# An antibody Fv against the OmpA-like domain of YfiB

A tyrosine on a surface loop marks this site on YfiB, an outer-membrane lipoprotein of Pseudomonas aeruginosa. The site also holds a leucine among asparagines and a helical tyrosine, along with several lysines and arginines.

Target domain: EGWEFGMSSKVLFGNNLDRLNPDSRNTLTKIARALLAVDIDKVRLEGHTDNYGDEGYNQKLSERRAESVAAVFREAGMPAANIEVRGLGMSKPVADNKTRAGRSENRRVAIIVPAE

Starting Fv: VH: EVQLVESGAEVKKPGSSVKVSCKASGGTDSLARFSWVRQAPGQGLEWMGRIIDSFDDQRYAQKFQGRVTITADESTSTAYMELSSLRSEDTAVYYCARDVMYDDLFYILYWGQGTTVTVSS VL: QSALTQPASVSGSLGQSVTISCTGTSSDIDDYDELSWYQQHPGKAPNLMIYDDERNPGVSNRFSGSKSGNTASLTISGLQAEDEADYYCSSQGMGNIAVFGGGTKLTVL

A model of the two together, with the target as the first chain:
């Protein structure tokens, strides 16, 4: 399986569609460099939404948000071929979409370091 | 801050079409997100549809599906709403509006001044 | 059927408080628990007052929003003559569509 952690879409993008805020760009750069410093140069980035809105739109949004994170990892020096980007839309909830708190947890970008 | 300026009032015959424009200025975001809302005389607000142009995504209320087309031209910062097969019930003020997003939900923050469309039989 | 139900009218005296309700149907397919409020004066475009339970910047703290279950409430304290207007709640449903309530006329006595 490997290591996984998610970052809130609100923290990453605020109220933007797929433009990262400056603080989040800096944090993502530090994460990428920390991974590279321990010889981890392969990741999978997964965008996720809650279940509000259109499934097709959410698929596009999640993919563009994951790609925004990927761009930062590439700029930090991670080889492009080693970064897998997936938009998963609303297909993989981690919390209850019937609650506001659960929907907030589902709106995220997951950073996954795969097991060898 | 966003400002929205709509095209002028229209008088139309039943069966024709109307195309209302909405020019945006200001703001830091693209013009990719517009809603159109109408209000018939003495009636409430009625959401017609939305465009998210940067995603090539348009959504329409079921009542208007097949009659309404919402487009945008990013180069001129202008959105358009075209309503076809007009009837007297389509007499209303048509507002363009800019959606903003909070928690991935859309709220209507900025409104144009409204365009009166009169359909007379 | 309207998915959002508001009283047709409410009234209050200067300086008093009023509450305008907005009730959605609760079901697996009609979940409207994220509501917003708009104020509209005659002949003017609507104005966003409350999104969810947050005040839009620049809106007086006399306006507050609250929610319990599938019912949202707009409370206006310290009523002033300029508060006389139509008030609409709105929700975003599934599929990136929006719904407005029928509107409530507030009369300030």

Binder residues carry HC or LC for the heavy or light chain, numbered sequentially along each, and unprefixed residues belong to the target. Every structure and outcome described here was computed, not measured.

At the start, HC Phe55 in CDR-H2 lay against Leu17 and the helix bearing Tyr57. CDR-H3 and CDR-L1 met the loop tyrosine, Tyr52, while acidic residues from both chains paired with Lys10, Arg65, Arg100 and Arg103. Each design was compared with the best so far, called the reference.

## Design 1

Predicted binding with HC L105Q + LC N96L improved. In CDR-L3, the leucine kept the asparagine's contact with Gly53 and also reached Tyr57, plausibly burying more nonpolar surface. In CDR-H3, glutamine rested on Tyr52 as leucine had. Neither change was tested alone, and both entered the reference.

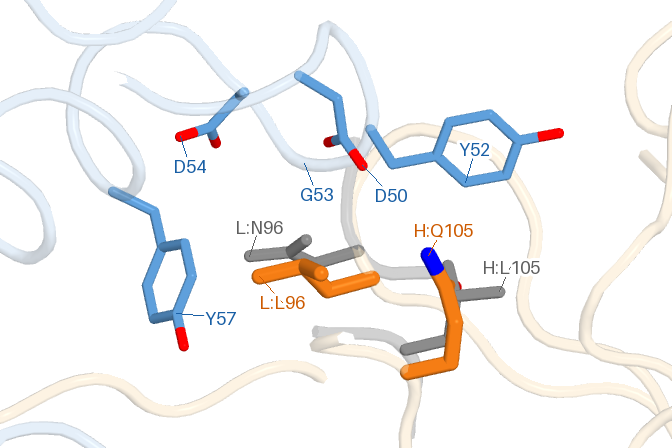
LC N96L and HC L105Q near Tyr52, Gly53 and Tyr57, with old side chains gray, new ones orange and target residues blue. These views use one predicted model apiece and draw its polar contacts as dashes; the description keeps to bonds found in a majority of the models.

## Design 2

Under HC F55L + HC Y102A + HC Q105F + LC D31Q, modelled affinity went down. The smaller HC Leu55 no longer reached Leu61 or Arg64, and HC Ala102 gave up a faint contact with Lys10. The other two positions kept their contacts with Tyr52. Thinner packing may have contributed, and the reference stood.

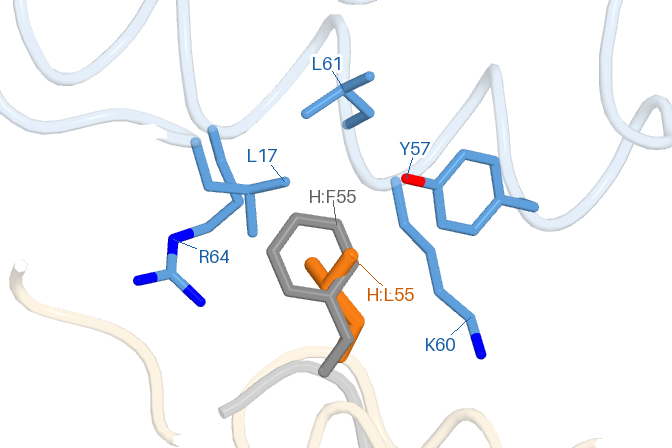
HC F55L beside Leu17, Tyr57, Lys60, Leu61 and Arg64.

## Design 3

The HC T28Y + LC D53Q variant was predicted to bind worse. HC Tyr28 gained a backbone hydrogen bond to Arg19, but the neutral glutamine in CDR-L2 forfeited a salt bridge with Arg100. HC Phe55 also lost its packing against Leu17 and its bond to Lys60. These losses apparently outweighed the gains.

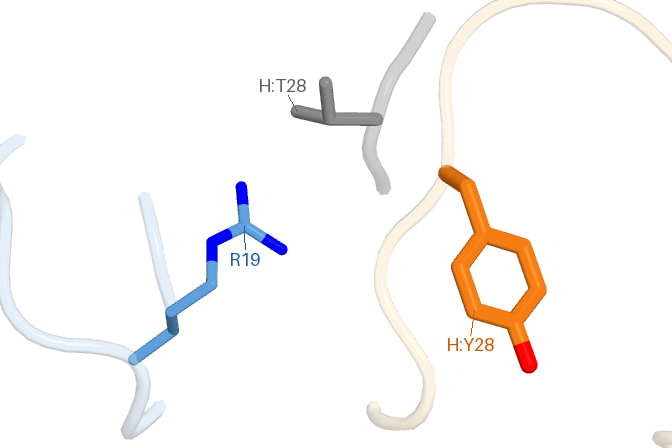
HC T28Y beside Arg19.

## Design 4

Computed binding with LC E34Y + LC M94I held. Where glutamate had only grazed Tyr52, LC Tyr34 lay against Tyr52 and Arg103 and hydrogen-bonded to the arginine. LC Ile94 stayed marginal. Loss of the bridge from LC Asp53 to Arg100 may have offset the new contacts, and neither change was kept.

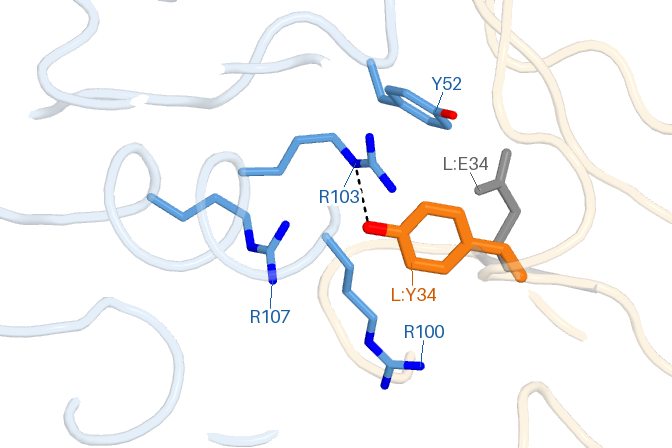
LC E34Y among Tyr52, Arg100, Arg103 and Arg107.

## Design 5

Under HC D29E + HC S54I + HC M101N + HC Y102D, predicted affinity fell sharply. In the reference, HC Met101 had covered Asn15, Asn16 and Leu17, and the backbone of HC Ser54 had bonded to Arg64. The variant could not be placed reliably on the target, so its contacts offered no explanation.

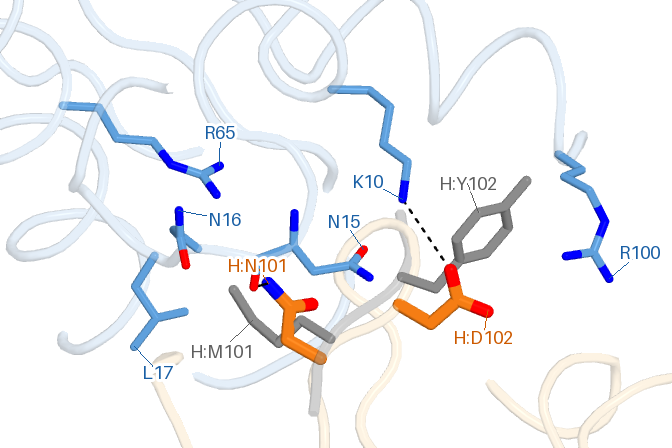
HC M101N and HC Y102D with Lys10, Asn15, Asn16 and Leu17.

## Design 6

The HC R33Y + HC F55L variant was expected to bind about equally. In CDR-H1, tyrosine settled against Leu17, which arginine had scarcely reached, while HC Leu55 kept the phenylalanine's contacts apart from Leu61. Gain and loss may have balanced, and the reference was unchanged.

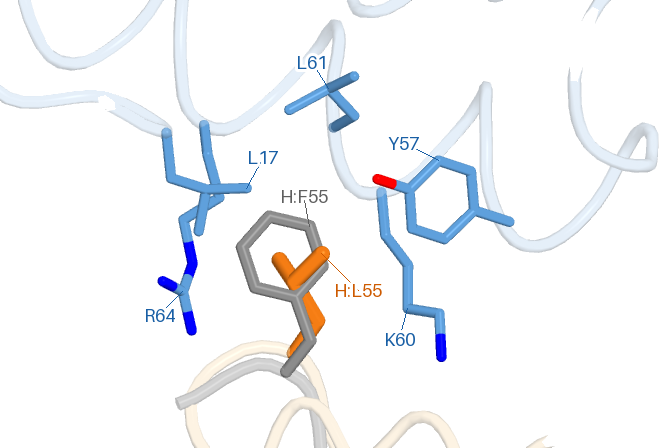
HC F55L with Leu17, Tyr57 and Leu61.

## Design 7

Modelled binding with HC R33Y + LC Y32D + LC E34Y + LC P57S improved. HC Tyr33 packed against Leu17 and hydrogen-bonded to its backbone, while LC Tyr34 engaged Tyr52 and Arg103. Both replaced charged residues that had made little contact, and tyrosine's ring and hydroxyl plausibly suited these partly polar surfaces. LC Asp32 and LC Ser57 had no lasting partners. Each tyrosine had already appeared without a net gain, so credit belonged to the set, which became the reference.

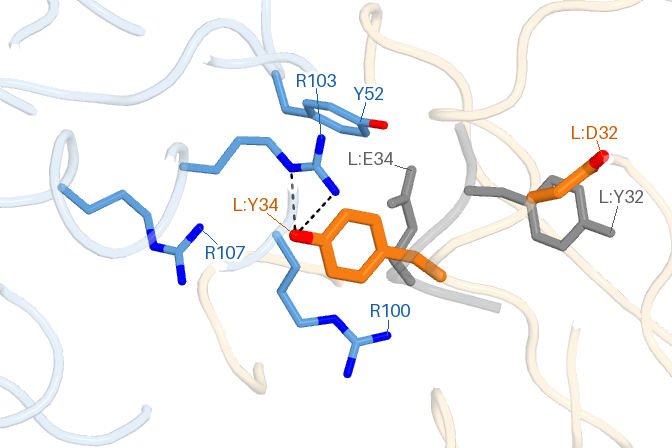
LC E34Y and LC Y32D with Tyr52, Arg100 and Arg103.

## Design 8

Under HC F55L + HC M101L, computed affinity went up slightly. HC Leu101 added Asn16 to the methionine's contacts with Asn15 and Leu17, perhaps fitting that loop more closely. HC Leu55 lost Leu61 and a backbone bond to Lys60, but neighbouring HC Asp56 bonded to that lysine instead. Both changes were carried forward.

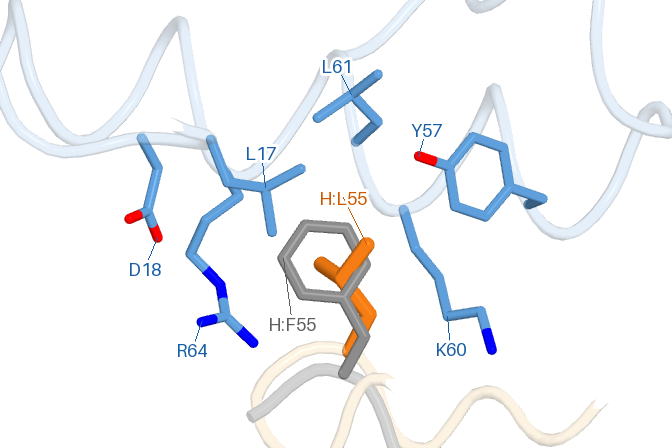
HC F55L near Leu17, Lys60, Leu61 and Arg64.

## Design 9

The HC D29F + HC L101V + HC Y102E + LC M94K variant was predicted to bind far worse. It replaced an aspartate paired with Arg19, a leucine lying along the Asn15 loop and a methionine resting on Asn51 and Tyr52. No dependable arrangement of the complex emerged, leaving the cause unresolved.

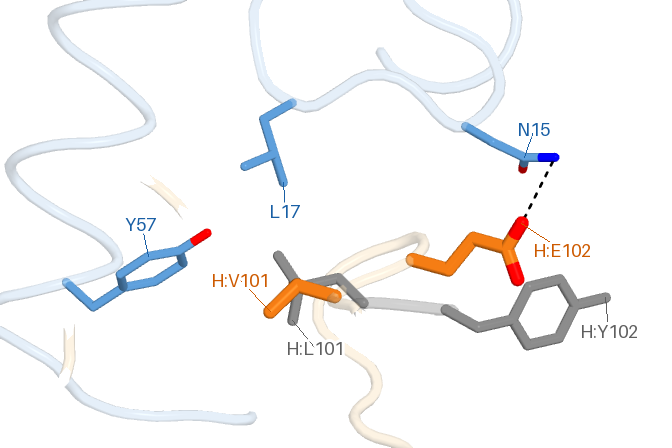
HC L101V and HC Y102E near Asn15, Leu17 and Tyr57, with the old binder laid onto the new pose.

## Design 10

Predicted binding with HC L101V + LC D32Y + LC Y34I + LC M94K held. The valine retained only Leu17, and LC Tyr32 exchanged hydrogen bonds with Arg100 and Arg103 for packing on Tyr52. LC Ile34 and LC Lys94 made little or no contact. New salt bridges from HC Asp103 to Lys10 and Arg100 may have compensated. The reference stayed.

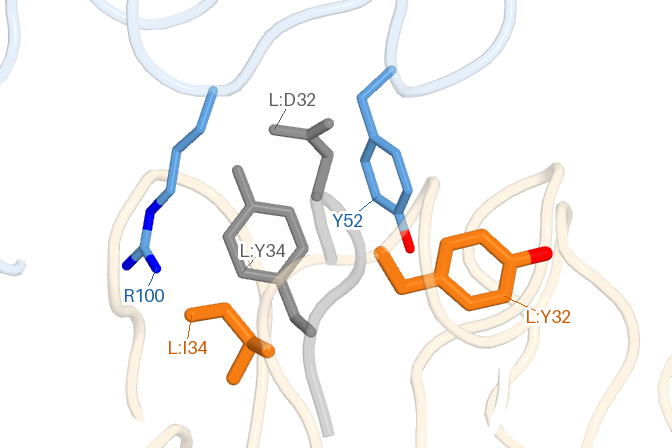
LC D32Y and LC Y34I near Tyr52 and Arg100, with the old binder superimposed on the new pose.

## Design 11

Under HC S54K + HC Y102E, modelled affinity went down. Both residues gained salt bridges, HC Lys54 with Asp18 and HC Glu102 with Lys10. However, the new lysine also sat near the positive Arg64, and HC Asp104 lost its bridge to Arg107. Repulsion and the cost of stripping water from charges may have exceeded the benefit.

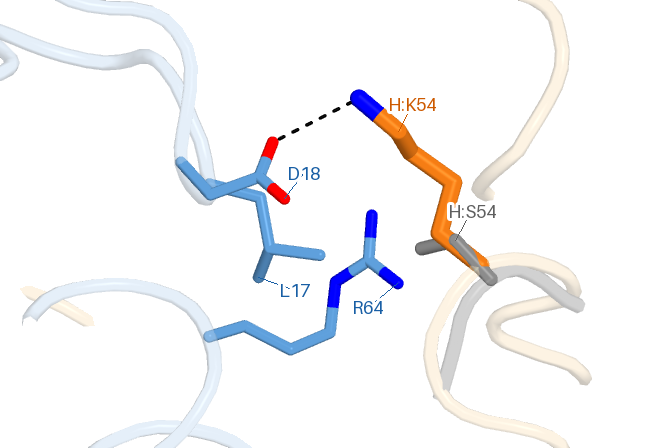
HC S54K with Leu17, Asp18 and Arg64.

## Design 12

The HC S54Q + LC G93W variant bound about equally in the prediction. Glutamine preserved the serine's backbone bond to Arg64 and added contact with Leu17. The tryptophan found no steady partner, and its CDR-L3 neighbours lost their packing on Tyr52. The extra bulk was not retained.

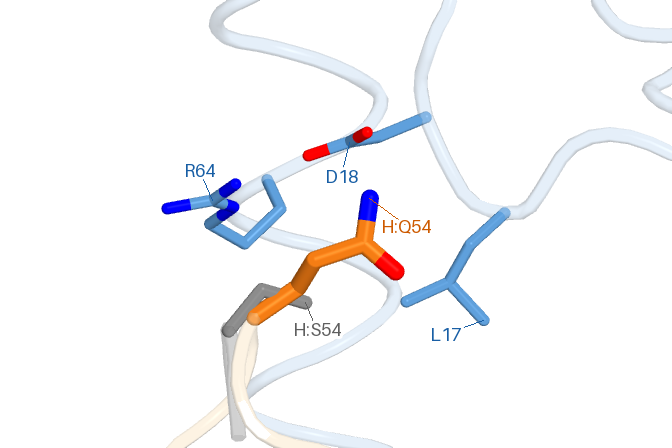
HC S54Q with Leu17, Asp18 and Arg64.

## Design 13

Computed binding with HC V100Q improved. Valine had made no stable contact, and glutamine merely brushed Asn15. Further along CDR-H3, HC Asp103 regained Lys10 and HC Gln105 regained Tyr52, although HC Asp104 lost its bridge to Arg107. This isolated change probably acted indirectly, through the shape of the loop, and it joined the reference.

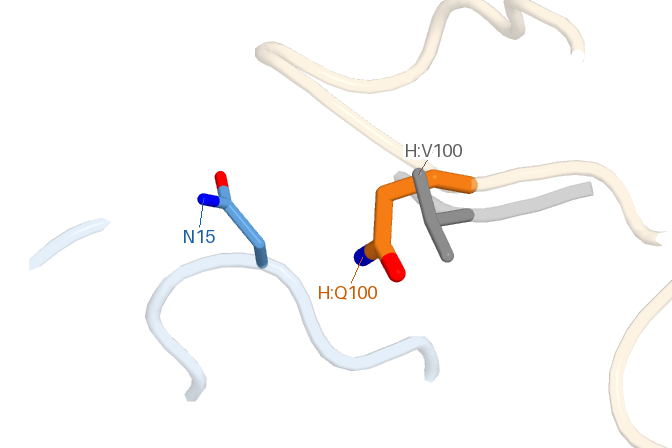
HC V100Q beside Asn15.

## Design 14

Under HC L109D + LC D31E, predicted affinity held steady. HC position 109 had no consistent contact either way, and the longer acid at LC position 31 still only skimmed Arg100. Both seemed too peripheral to matter, and neither was adopted.

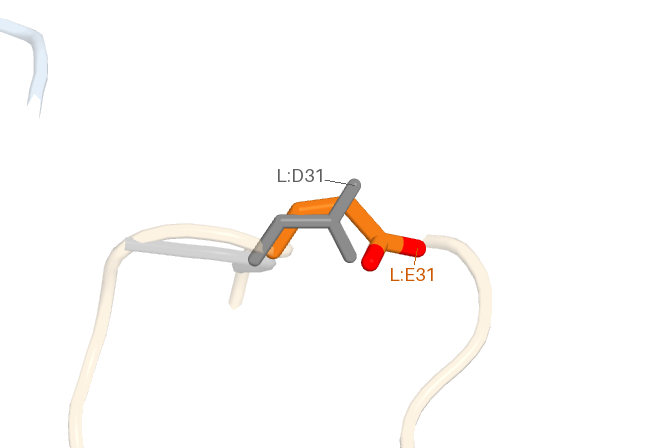
LC D31E, with no target residue close enough to draw.

## Design 15

The HC T28E + LC D33E + LC Y34Q + LC L96I variant was expected to bind worse. Lengthening LC Asp33 replaced its hydrogen bond to Tyr52 with simple packing, LC Ile96 lost Tyr52, and LC Gln34 scarcely reached Arg100, where tyrosine had rested. HC Glu28 stayed out of contact. A looser light-chain fit was a plausible cause.

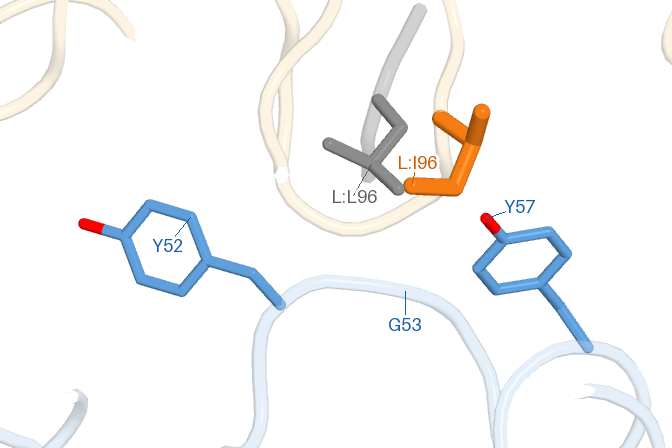
LC L96I with Tyr52, Gly53 and Tyr57.

## Design 16

Modelled binding with HC S54V + HC L101V + HC Y102E + LC M94K worsened greatly. HC Val54 gained Leu17 and HC Glu102 packed against Asn15, but HC Val101 and HC Tyr33 both lost Leu17. LC Lys94 surrendered the methionine's packing and backbone bond to Gly53. Since design 10 had tolerated HC L101V and LC M94K, the damage probably depended on the accompanying changes.

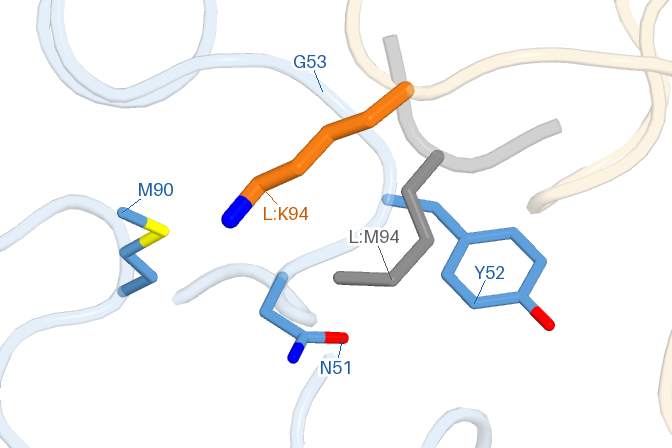
LC M94K with Asn51, Tyr52, Gly53 and Met90.

## Design 17

Under HC D29Q + HC L101S + HC Q105W + LC L96Y, computed affinity dropped steeply. HC Gln29 lost the salt bridge to Arg19, the small HC Ser101 kept only Leu17, and HC Trp105 left Tyr52. LC Tyr96 added a bond to the backbone of Tyr52, but CDR-H2 lost backbone bonds to Lys60 and Arg64, suggesting a disturbance across the interface.

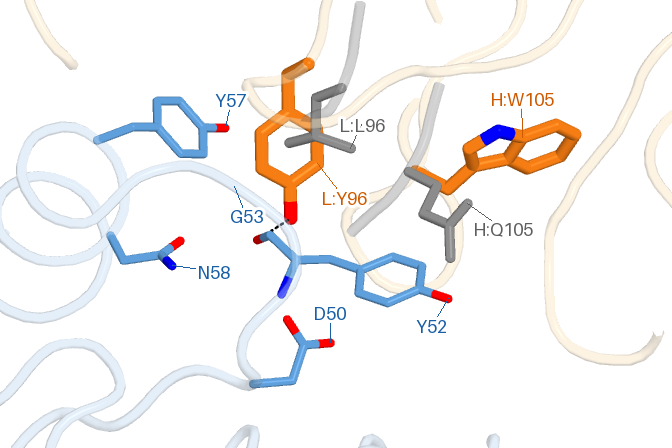
LC L96Y and HC Q105W around Tyr52, Gly53 and Tyr57.

## What the predictions favored

Design 13 was the best overall, with predicted binding far better than the start. It carried HC R33Y + HC F55L + HC V100Q + HC M101L + HC L105Q + LC Y32D + LC E34Y + LC P57S + LC N96L.

Final Fv: VH: EVQLVESGAEVKKPGSSVKVSCKASGGTDSLAYFSWVRQAPGQGLEWMGRIIDSLDDQRYAQKFQGRVTITADESTSTAYMELSSLRSEDTAVYYCARDQLYDDQFYILYWGQGTTVTVSS VL: QSALTQPASVSGSLGQSVTISCTGTSSDIDDDDYLSWYQQHPGKAPNLMIYDDERNSGVSNRFSGSKSGNTASLTISGLQAEDEADYYCSSQGMGLIAVFGGGTKLTVL

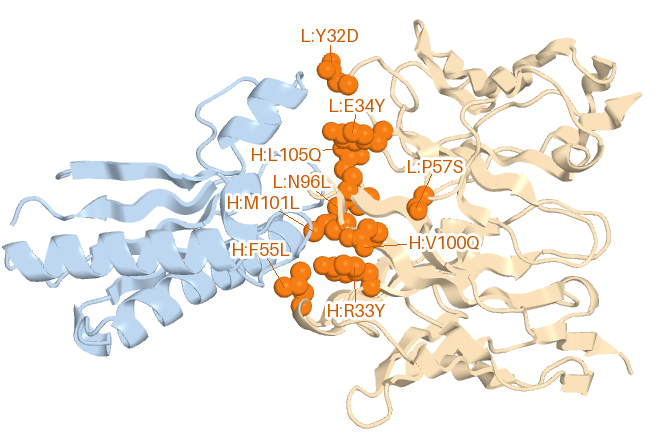
The final complex, with the target pale blue, the binder pale orange and side chains that differ from the start as orange spheres.

The predictions favored moderately sized side chains against Leu17 and the two target tyrosines. HC Leu55 spanned Leu17 and the Tyr57 helix, HC Leu101 followed the Asn15 loop, and LC Leu96 and HC Gln105 met Tyr52. Tyrosines at HC 33 and LC 34 covered Leu17 and Arg100. Only glutamine at HC 100 showed its benefit in isolation.

Short acids suited the basic surroundings: HC Asp29 at Arg19, HC Asp57 at Lys60, HC Asp103 at Lys10 and Arg107, HC Asp104 at Arg65, and LC Asp52 at Arg100. LC Asp33 hydrogen-bonded to Tyr52, and the CDR-H2 backbone held Lys60 and Arg64.

The cautions all came from combined changes. The predictions disfavored designs with small polar residues at HC 101, aromatics at HC 105, lysine at HC 54, or any replacement tried for HC Asp29 or HC Tyr102. Every design with an acid at HC 102 fared worse, so even on this basic surface, negative charge appeared useful only at particular positions.